The target is an NlpC/P60 domain-containing protein from an unclassified Psychrobacter: MAFKLKKYVSKRYDDEIYNCLHFAVDAYRDISGHDMGLYVSELMTGRAKRRVIVKKLKEFKPIADPINTCLAVMHGAELHIGIYHNGKIIHFNEQGVQAQPPHIAEINHGRIKYYAISH

The starting design is a 79-residue minibinder: MAELRELLRLFRETTRADIRDRRYEERYGSLEELVRQVRRDMAALYQAAVREGDPELMAEILAFKDEFFDLVEEAERRQ

Predicted starting complex, target first:
Amino acid sequence: MAFKLKKYVSKRYDDEIYNCLHFAVDAYRDISGHDMGLYVSELMTGRAKRRVIVKKLKEFKPIADPINTCLAVMHGAELHIGIYHNGKIIHFNEQGVQAQPPHIAEINHGRIKYYAISH
Amino acid sequence: MAELRELLRLFRETTRADIRDRRYEERYGSLEELVRQVRRDMAALYQAAVREGDPELMAEILAFKDEFFDLVEEAERRQ
């Protein structure tokens, strides 16, 4: 089934209520049918330190190259989390839902590290 | 075309010096602010290379992106 961005047009970014990780969980569920949120629920509060977030995400399998479909973690000034799917980094920020080629996402948001999501 | 390549050359040299010579605190206030500014400028250069239809220049900018990430990581370790 094709992932459809229209579903997310009405969502508003909020660090505590609906941030990049809330979106990543929802998008992964829409694409794969699996609920990554069961494994990252403590991080979805928006208050976890960068160090803790990175350590928790490494419990998924780090991978050198993205696979369809996986976590895409952007290491910029702020840690930003999205999903790699069909050649795009799909993520959510204060400007809404974004879908960018990986090299564009890296220019905008920092080096991307990828993790396979086991379930 | 020639002007854009010269701009890229100057951009790379200035960015390297700002990071290696630790000029970023004086010039930007922090490494973090340098990184924000450089990313913004790099995005603009990449868009310009796309408008010119210059795939070699696009590739050069992407190569510098990777070098830039390495420079920033090194600078972060020194802090």
């Amino acid at each position: 089934m094709a992932f459809k961005l229209k579903k997310y047009v009405s969502k508003r970014y909020d660090d505590e209520i609906y941030n990049c990780l809330h979106f990543a969980v929802d998008a992964y569920r829409d694409i794969s049918g699996h609920d990554m949120g069961l494994y990252v629920s403590e991080l979805m509060t928006g208050r976890a330190k960068r160090r803790v977030i990175v350590k928790k995400l490494k419990e998924f399998k780090p991978i050198a190259d993205p696979i369809n479909t996986c976590l895409a973690v952007m290491h910029g000034a702020e840690l930003h989390i999205g999903i790699y799917h069909n050649g795009k980094i799909i993520h959510f920020n204060e400007q809404g839902v974004q879908a960018q080629p990986p090299h564009i996402a890296e220019i905008n948001h920092g080096r991307i590290k990828y993790y396979a999501i086991s379930h | 075309m020639a002007e854009l390549r010269e701009l890229l050359r100057l951009f790379r040299e200035t960015t390297r010096a700002d990071i290696r010579d630790r000029r970023y605190e004086e010039r930007y206030g922090s490494l973090e602010e340098l990184v924000r500014q450089v990313r913004r400028d790099m995005a603009a250069l990449y868009q310009a290379a796309v408008r010119e239809g210059d795939p070699e220049l696009m590739a050069e900018i992407l190569a510098f992106k990777d070098e830039f990430f390495d420079l920033v990581e090194e600078a972060e370790r020194r802090q």

The site centers on a target helix carrying His103, Ile104, Glu106, Ile107 and Asn108. Gly110 and the strand residue Arg111 follow it, and a nearby loop holds Gly76, Ala77 and Glu78. Residues named here from 75 upward are the target's, and lower numbers are the binder's.

At the start, Tyr46 on the binder's third helix lies against His103, Ile104 and Ile107. On its fourth helix, Lys65 pairs with Glu106, Phe69 covers Glu106, Gly110 and Arg111, and Asp70 and Glu73 form salt bridges with Arg111.

Every structure and every effect on binding here is a computer prediction, not a measurement. Each trial mutates the parent, meaning the best design so far.

How does Asp70→Ala + Glu73→His change affinity for the target? It probably lowers it. Both salt bridges to Arg111 lose their acid, and the variant has no reliable placement. The arginine seems to want a negative partner.

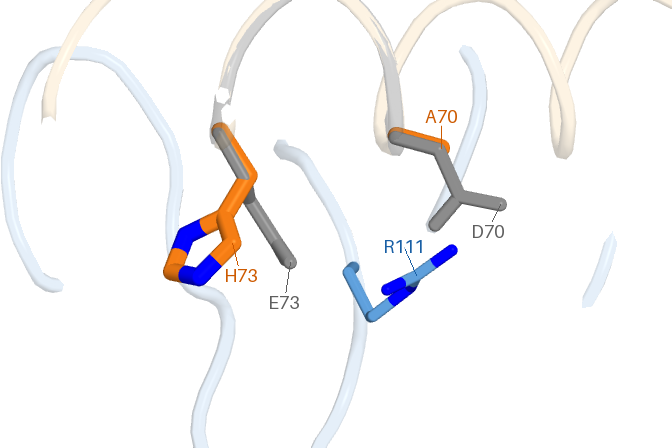
Asp70→Ala and Glu73→His near Arg111, overlaid on the parent's pose, with old side chains gray, new ones orange and target residues blue. These views use one predicted model apiece and draw its polar contacts as dashes; the text counts only contacts that most of the models share.

Would the binder hold on more firmly with Glu32→Arg + Arg39→Lys + Phe69→Tyr? No, less firmly, by prediction. In the parent, Glu32 and Arg39 only graze the target, while Phe69 is well seated. Added positive charge near Ala77 or a hydroxyl on the ring could be unwelcome, but the variant's pose is too uncertain to say.

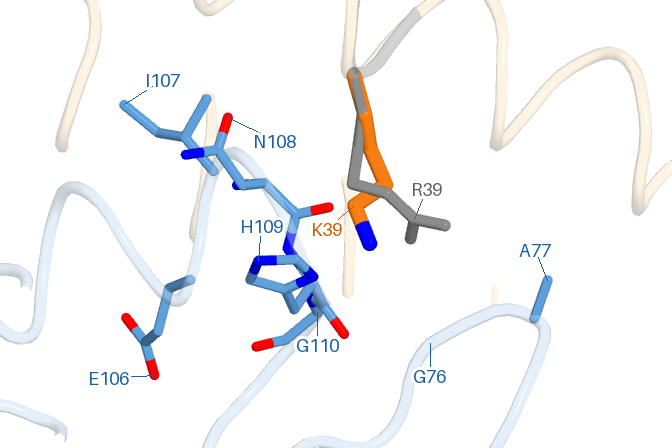
Arg39→Lys, overlaid on the parent's pose, near Gly76, Ala77 and the stretch from Glu106 to Gly110.

What is the verdict on Ala43→Leu + Phe69→Ser? Beneficial, the prediction says, and this becomes the parent. Leucine reaches Ile107, which alanine hardly touched, while serine keeps only the contact with Arg111. Elsewhere, Met42 meets Ile107, Val35 meets Ala77 and Arg39 hydrogen-bonds to the Glu106 backbone, though Tyr46 loses a hydrogen bond to His103. Better burial of the greasy Ile107 may outweigh the missing ring, but neither mutation is tested alone.

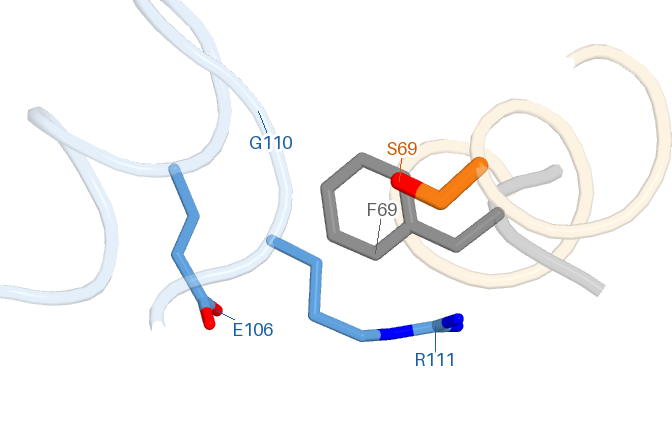
Phe69→Ser beside Glu106, Gly110 and Arg111.

Is binding preserved, improved or reduced after Glu32→Ala + Arg39→Ala + Ser69→Phe? It is predicted to improve greatly, and all three mutations join Leu43 in the new parent. Alanine at 32 removes an acid that sat close to the like-charged Glu78, and the binder's Arg36 now rests on Ala77 and pairs with Glu78. The restored Phe69 again spans Glu106, Gly110 and Arg111.

The gain comes even though Ala39 gives up arginine's hydrogen bonds to the Glu106 and Ile107 backbone, and Asp66 loses a backbone hydrogen bond to Arg111. Less repulsion and broader ring contact are plausible reasons, though their shares cannot be separated.

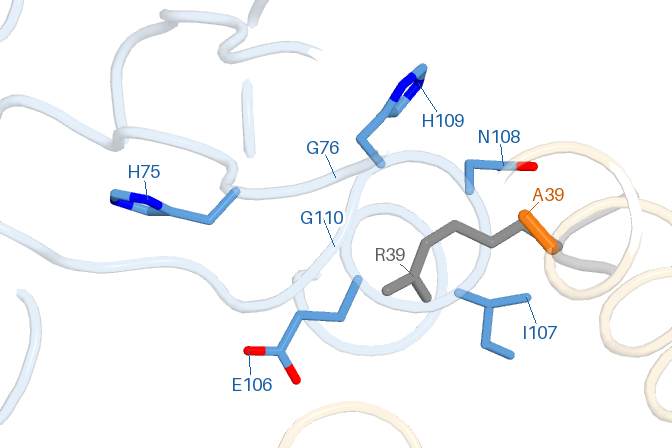
Arg39→Ala near His75, Gly76 and the stretch from Glu106 to Gly110.

Does Val35→Trp + Ala39→Val make the association less stable? Yes, it is expected to. Tryptophan adds His75 to valine's contacts with Gly76 and Ala77, and Val39 sits more closely against Ile107 and Asn108, but Arg36 leaves Ala77. The extra bulk may disturb the fit along the loop, so more contact need not mean a better design.

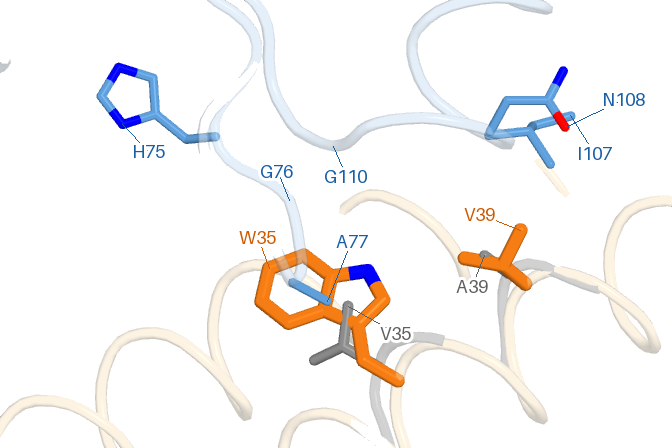
Val35→Trp and Ala39→Val with His75, Gly76, Ala77, Ile107 and Asn108.

Does Tyr46→Val + Phe69→Tyr render the binder less effective? Yes, far less, as modelled. Valine loses His103 and only brushes Ile104 and Ile107, while Leu43 and Leu62 also come away from Ile107. Tyr69 hydrogen-bonds to the Glu106 and Ile107 backbone and Asp66 regains its bond to Arg111, but these apparently cannot repay the lost hydrophobic packing.

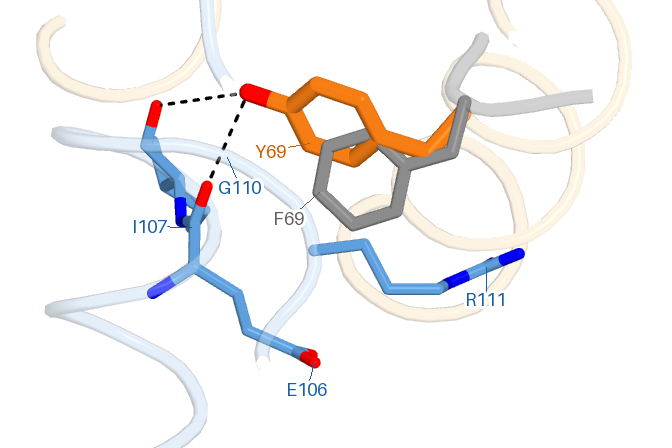
Phe69→Tyr among Glu106, Ile107, Gly110 and Arg111.

What does Met42→Leu + Glu73→Gln do to affinity? It probably lowers it sharply. Leucine scarcely reaches Ile107, where the longer, flexible methionine nestled, and neutral glutamine finds no lasting contact in place of the salt bridge to Arg111. Both swaps look conservative, yet each loses something specific.

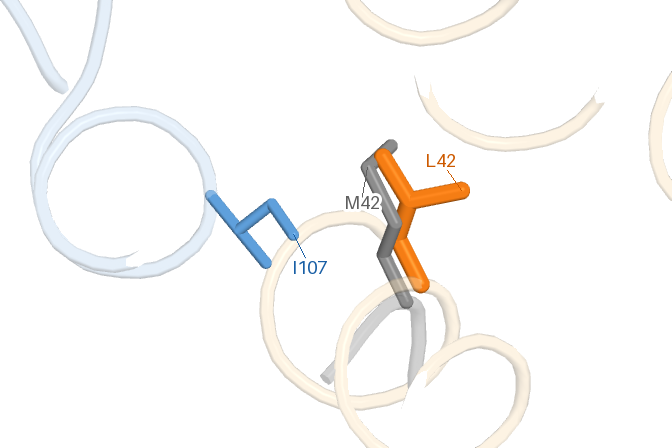
Met42→Leu next to Ile107.

Would Arg36→Ala + Tyr46→Ala give a firmer hold? No, a much weaker one is predicted, with no dependable pose. Alanine can replace neither the Arg36 salt bridge to Glu78 nor the Tyr46 ring across His103, Ile104 and Ile107, so the third helix presumably loses two anchors.

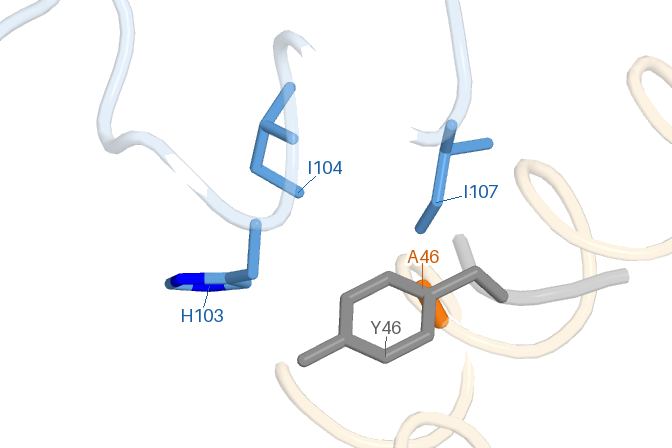
Tyr46→Ala facing His103, Ile104 and Ile107.

How should we judge Arg36→Met + Ala39→Ile? Very detrimental, by computation, and the binder's position becomes uncertain. Methionine has much of arginine's length but no charge to offer Glu78. Isoleucine may also crowd Ile107 and Asn108, which alanine touched lightly.

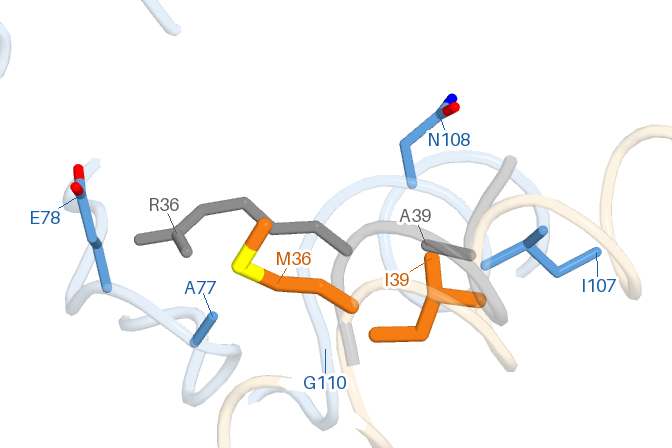
Arg36→Met and Ala39→Ile near Ala77, Glu78, Ile107 and Asn108.

Is binding kept, improved or reduced with Phe69→His + Glu73→Ala? It is predicted to fall steeply, and no clear pose emerges. Arg111 had both a phenyl ring and an acid from these positions. A smaller, polar ring and a methyl group are probably poor substitutes.

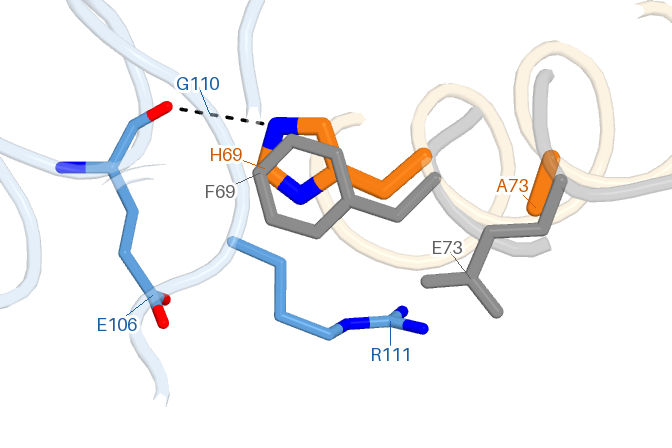
Phe69→His and Glu73→Ala by Glu106, Gly110 and Arg111.

Does Ala32→Lys + Ala39→Lys + Lys65→Ala destabilize the complex? Yes, heavily, in a prediction that cannot place the binder reliably. Lys65 lay along Glu106 and Ile107 and formed a salt bridge with the former. Lysines at two lightly touching positions do not appear to make up for it.

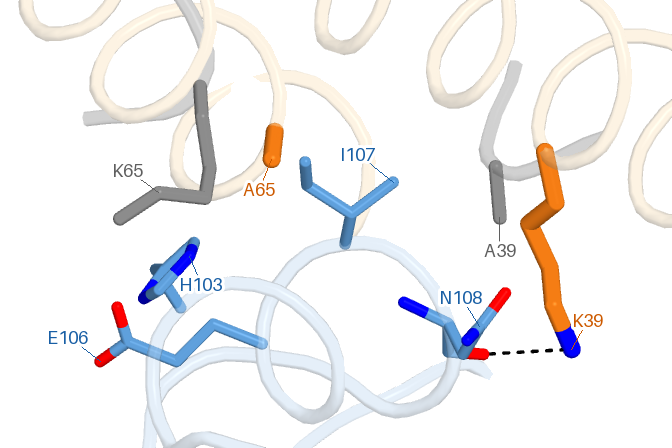
Lys65→Ala and Ala39→Lys near His103, Glu106, Ile107 and Asn108.

Is the binder less effective with Tyr46→Phe + Phe69→Glu? Yes, it is expected to be far less so, and its pose is unresolved. Position 46 keeps a ring for His103, Ile104 and Ile107, but position 69 trades its ring for an acid near Glu106. That looks the harsher change, although the tyrosine hydroxyl may matter too.

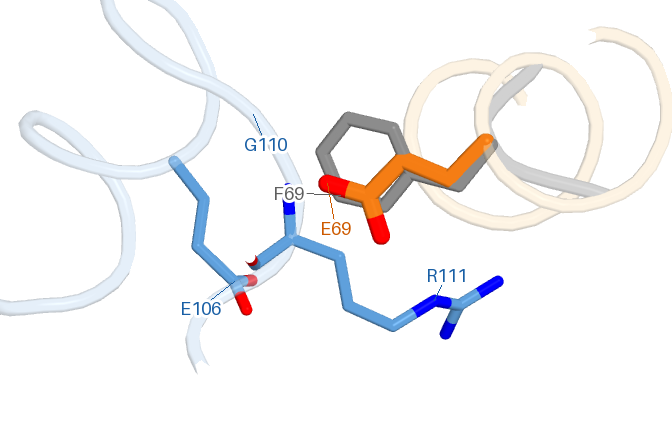
Phe69→Glu, overlaid on the parent's pose, with Glu106, Gly110 and Arg111.

How does Leu43→Ala + Lys65→Ala affect affinity? It probably cuts it severely, leaving no trustworthy pose. Both original side chains touched Ile107, so trimming them likely exposes it while also removing the charged partner of Glu106.

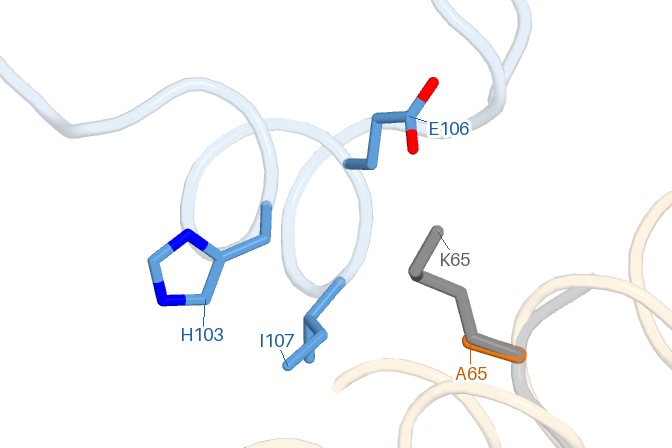
Lys65→Ala, overlaid on the parent's pose, near His103, Glu106 and Ile107.

Would the binder grip more tightly with Leu43→Gln + Phe69→Gln? No, far more loosely, as computed, and without a settled position. Leu43 covered Ile107 and Phe69 lay over Gly110 and its neighbors. Polar amides are costly to bury and probably suit these surfaces less well.

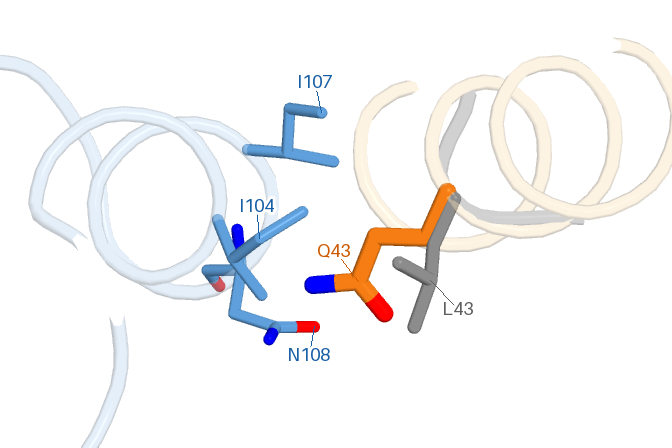
Leu43→Gln, overlaid on the parent's pose, beside Ile104, Ile107 and Asn108.

And the verdict on Ala32→Phe + Asp66→Lys + Phe69→Gln? Strongly detrimental, by prediction, with the placement in doubt. Lysine should relieve the repulsion between Asp66 and Glu106. Any such benefit may be swamped by losing the ring at 69 or adding bulk near Ala77.

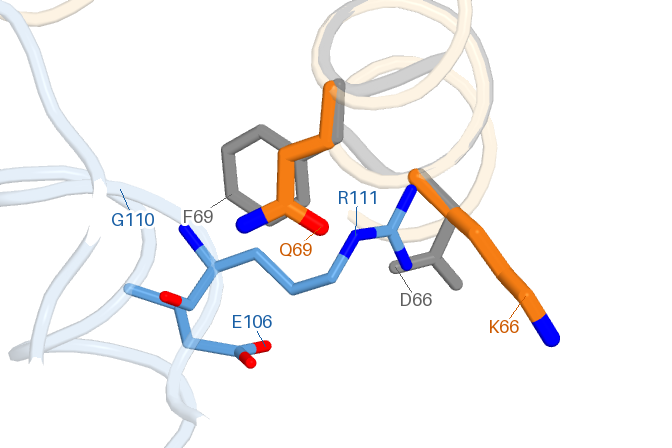
Phe69→Gln and Asp66→Lys, overlaid on the parent's pose, with Glu106, Gly110 and Arg111.

Does binding hold, rise or fall after Met42→Ile + Leu62→Phe? The predicted fall is large, and no convincing pose is found. Met42 and Leu62 both met Ile107, with Leu62 also touching His103. The replacements are hydrophobic too, which suggests that shape matters here.

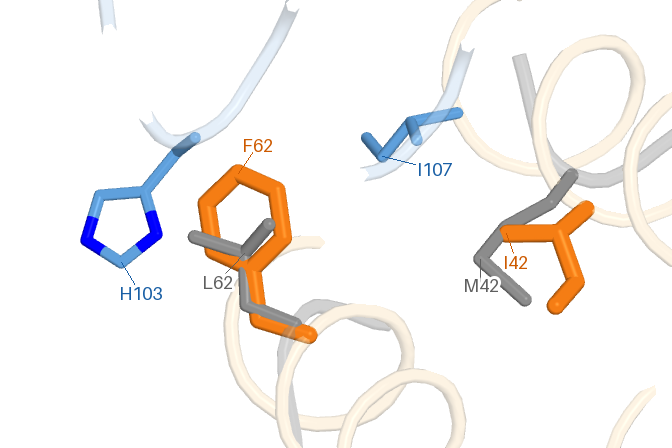
Met42→Ile and Leu62→Phe around His103 and Ile107.

Does Phe69→Lys + Glu73→Gln leave the association less stable? Yes, much less, according to the prediction, which yields no firm pose. A positive charge replaces the ring beside Arg111 just as one of that arginine's acidic partners disappears, so repulsion is a plausible cause.

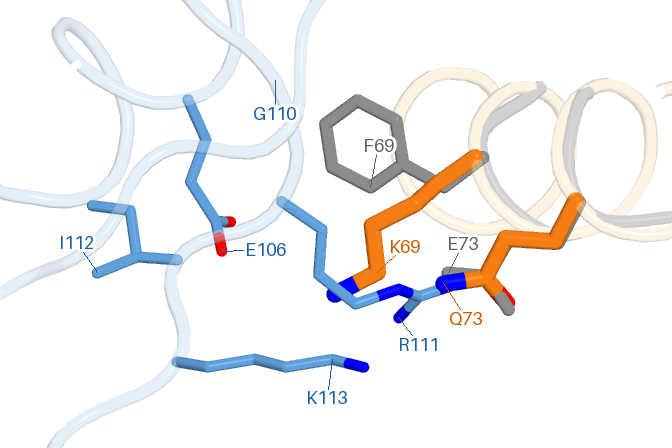
Phe69→Lys and Glu73→Gln, overlaid on the parent's pose, near Glu106, Gly110, Arg111, Ile112 and Lys113.

The best design overall comes from the fourth trial and differs from the start by Glu32→Ala + Arg39→Ala + Ala43→Leu. It is predicted to bind far better than the start, with a confidently modelled interface.

Its sequence is: MAELRELLRLFRETTRADIRDRRYEERYGSLAELVRQVARDMLALYQAAVREGDPELMAEILAFKDEFFDLVEEAERRQ

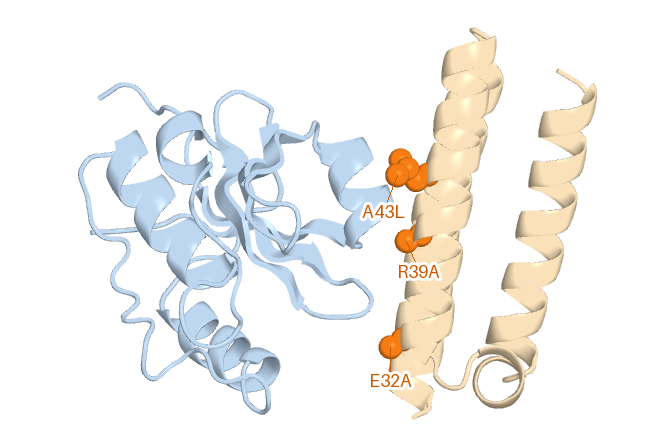
The final complex, with the target pale blue, the binder pale orange and side chains that differ from the start as orange spheres.

For this target, the predictions favor a close hydrophobic fit around Ile107, supplied by the binder's Met42, Leu43 and Leu62, with the Tyr46 ring extending over His103 and Ile104. They favor phenylalanine at 69 across Gly110 and its neighbors, and a modest valine at 35 against Gly76 and Ala77. Charges do best matched: Arg36 to Glu78, Lys65 to Glu106, and Asp70 and Glu73 to Arg111.

They also lean toward small side chains at 32 and 39, and away from an acid near Glu78, added bulk along that loop, neutralized salt bridges, and shortened, reshaped or polar residues around Ile107. Since every trial changes several residues, these preferences are inferred from combinations.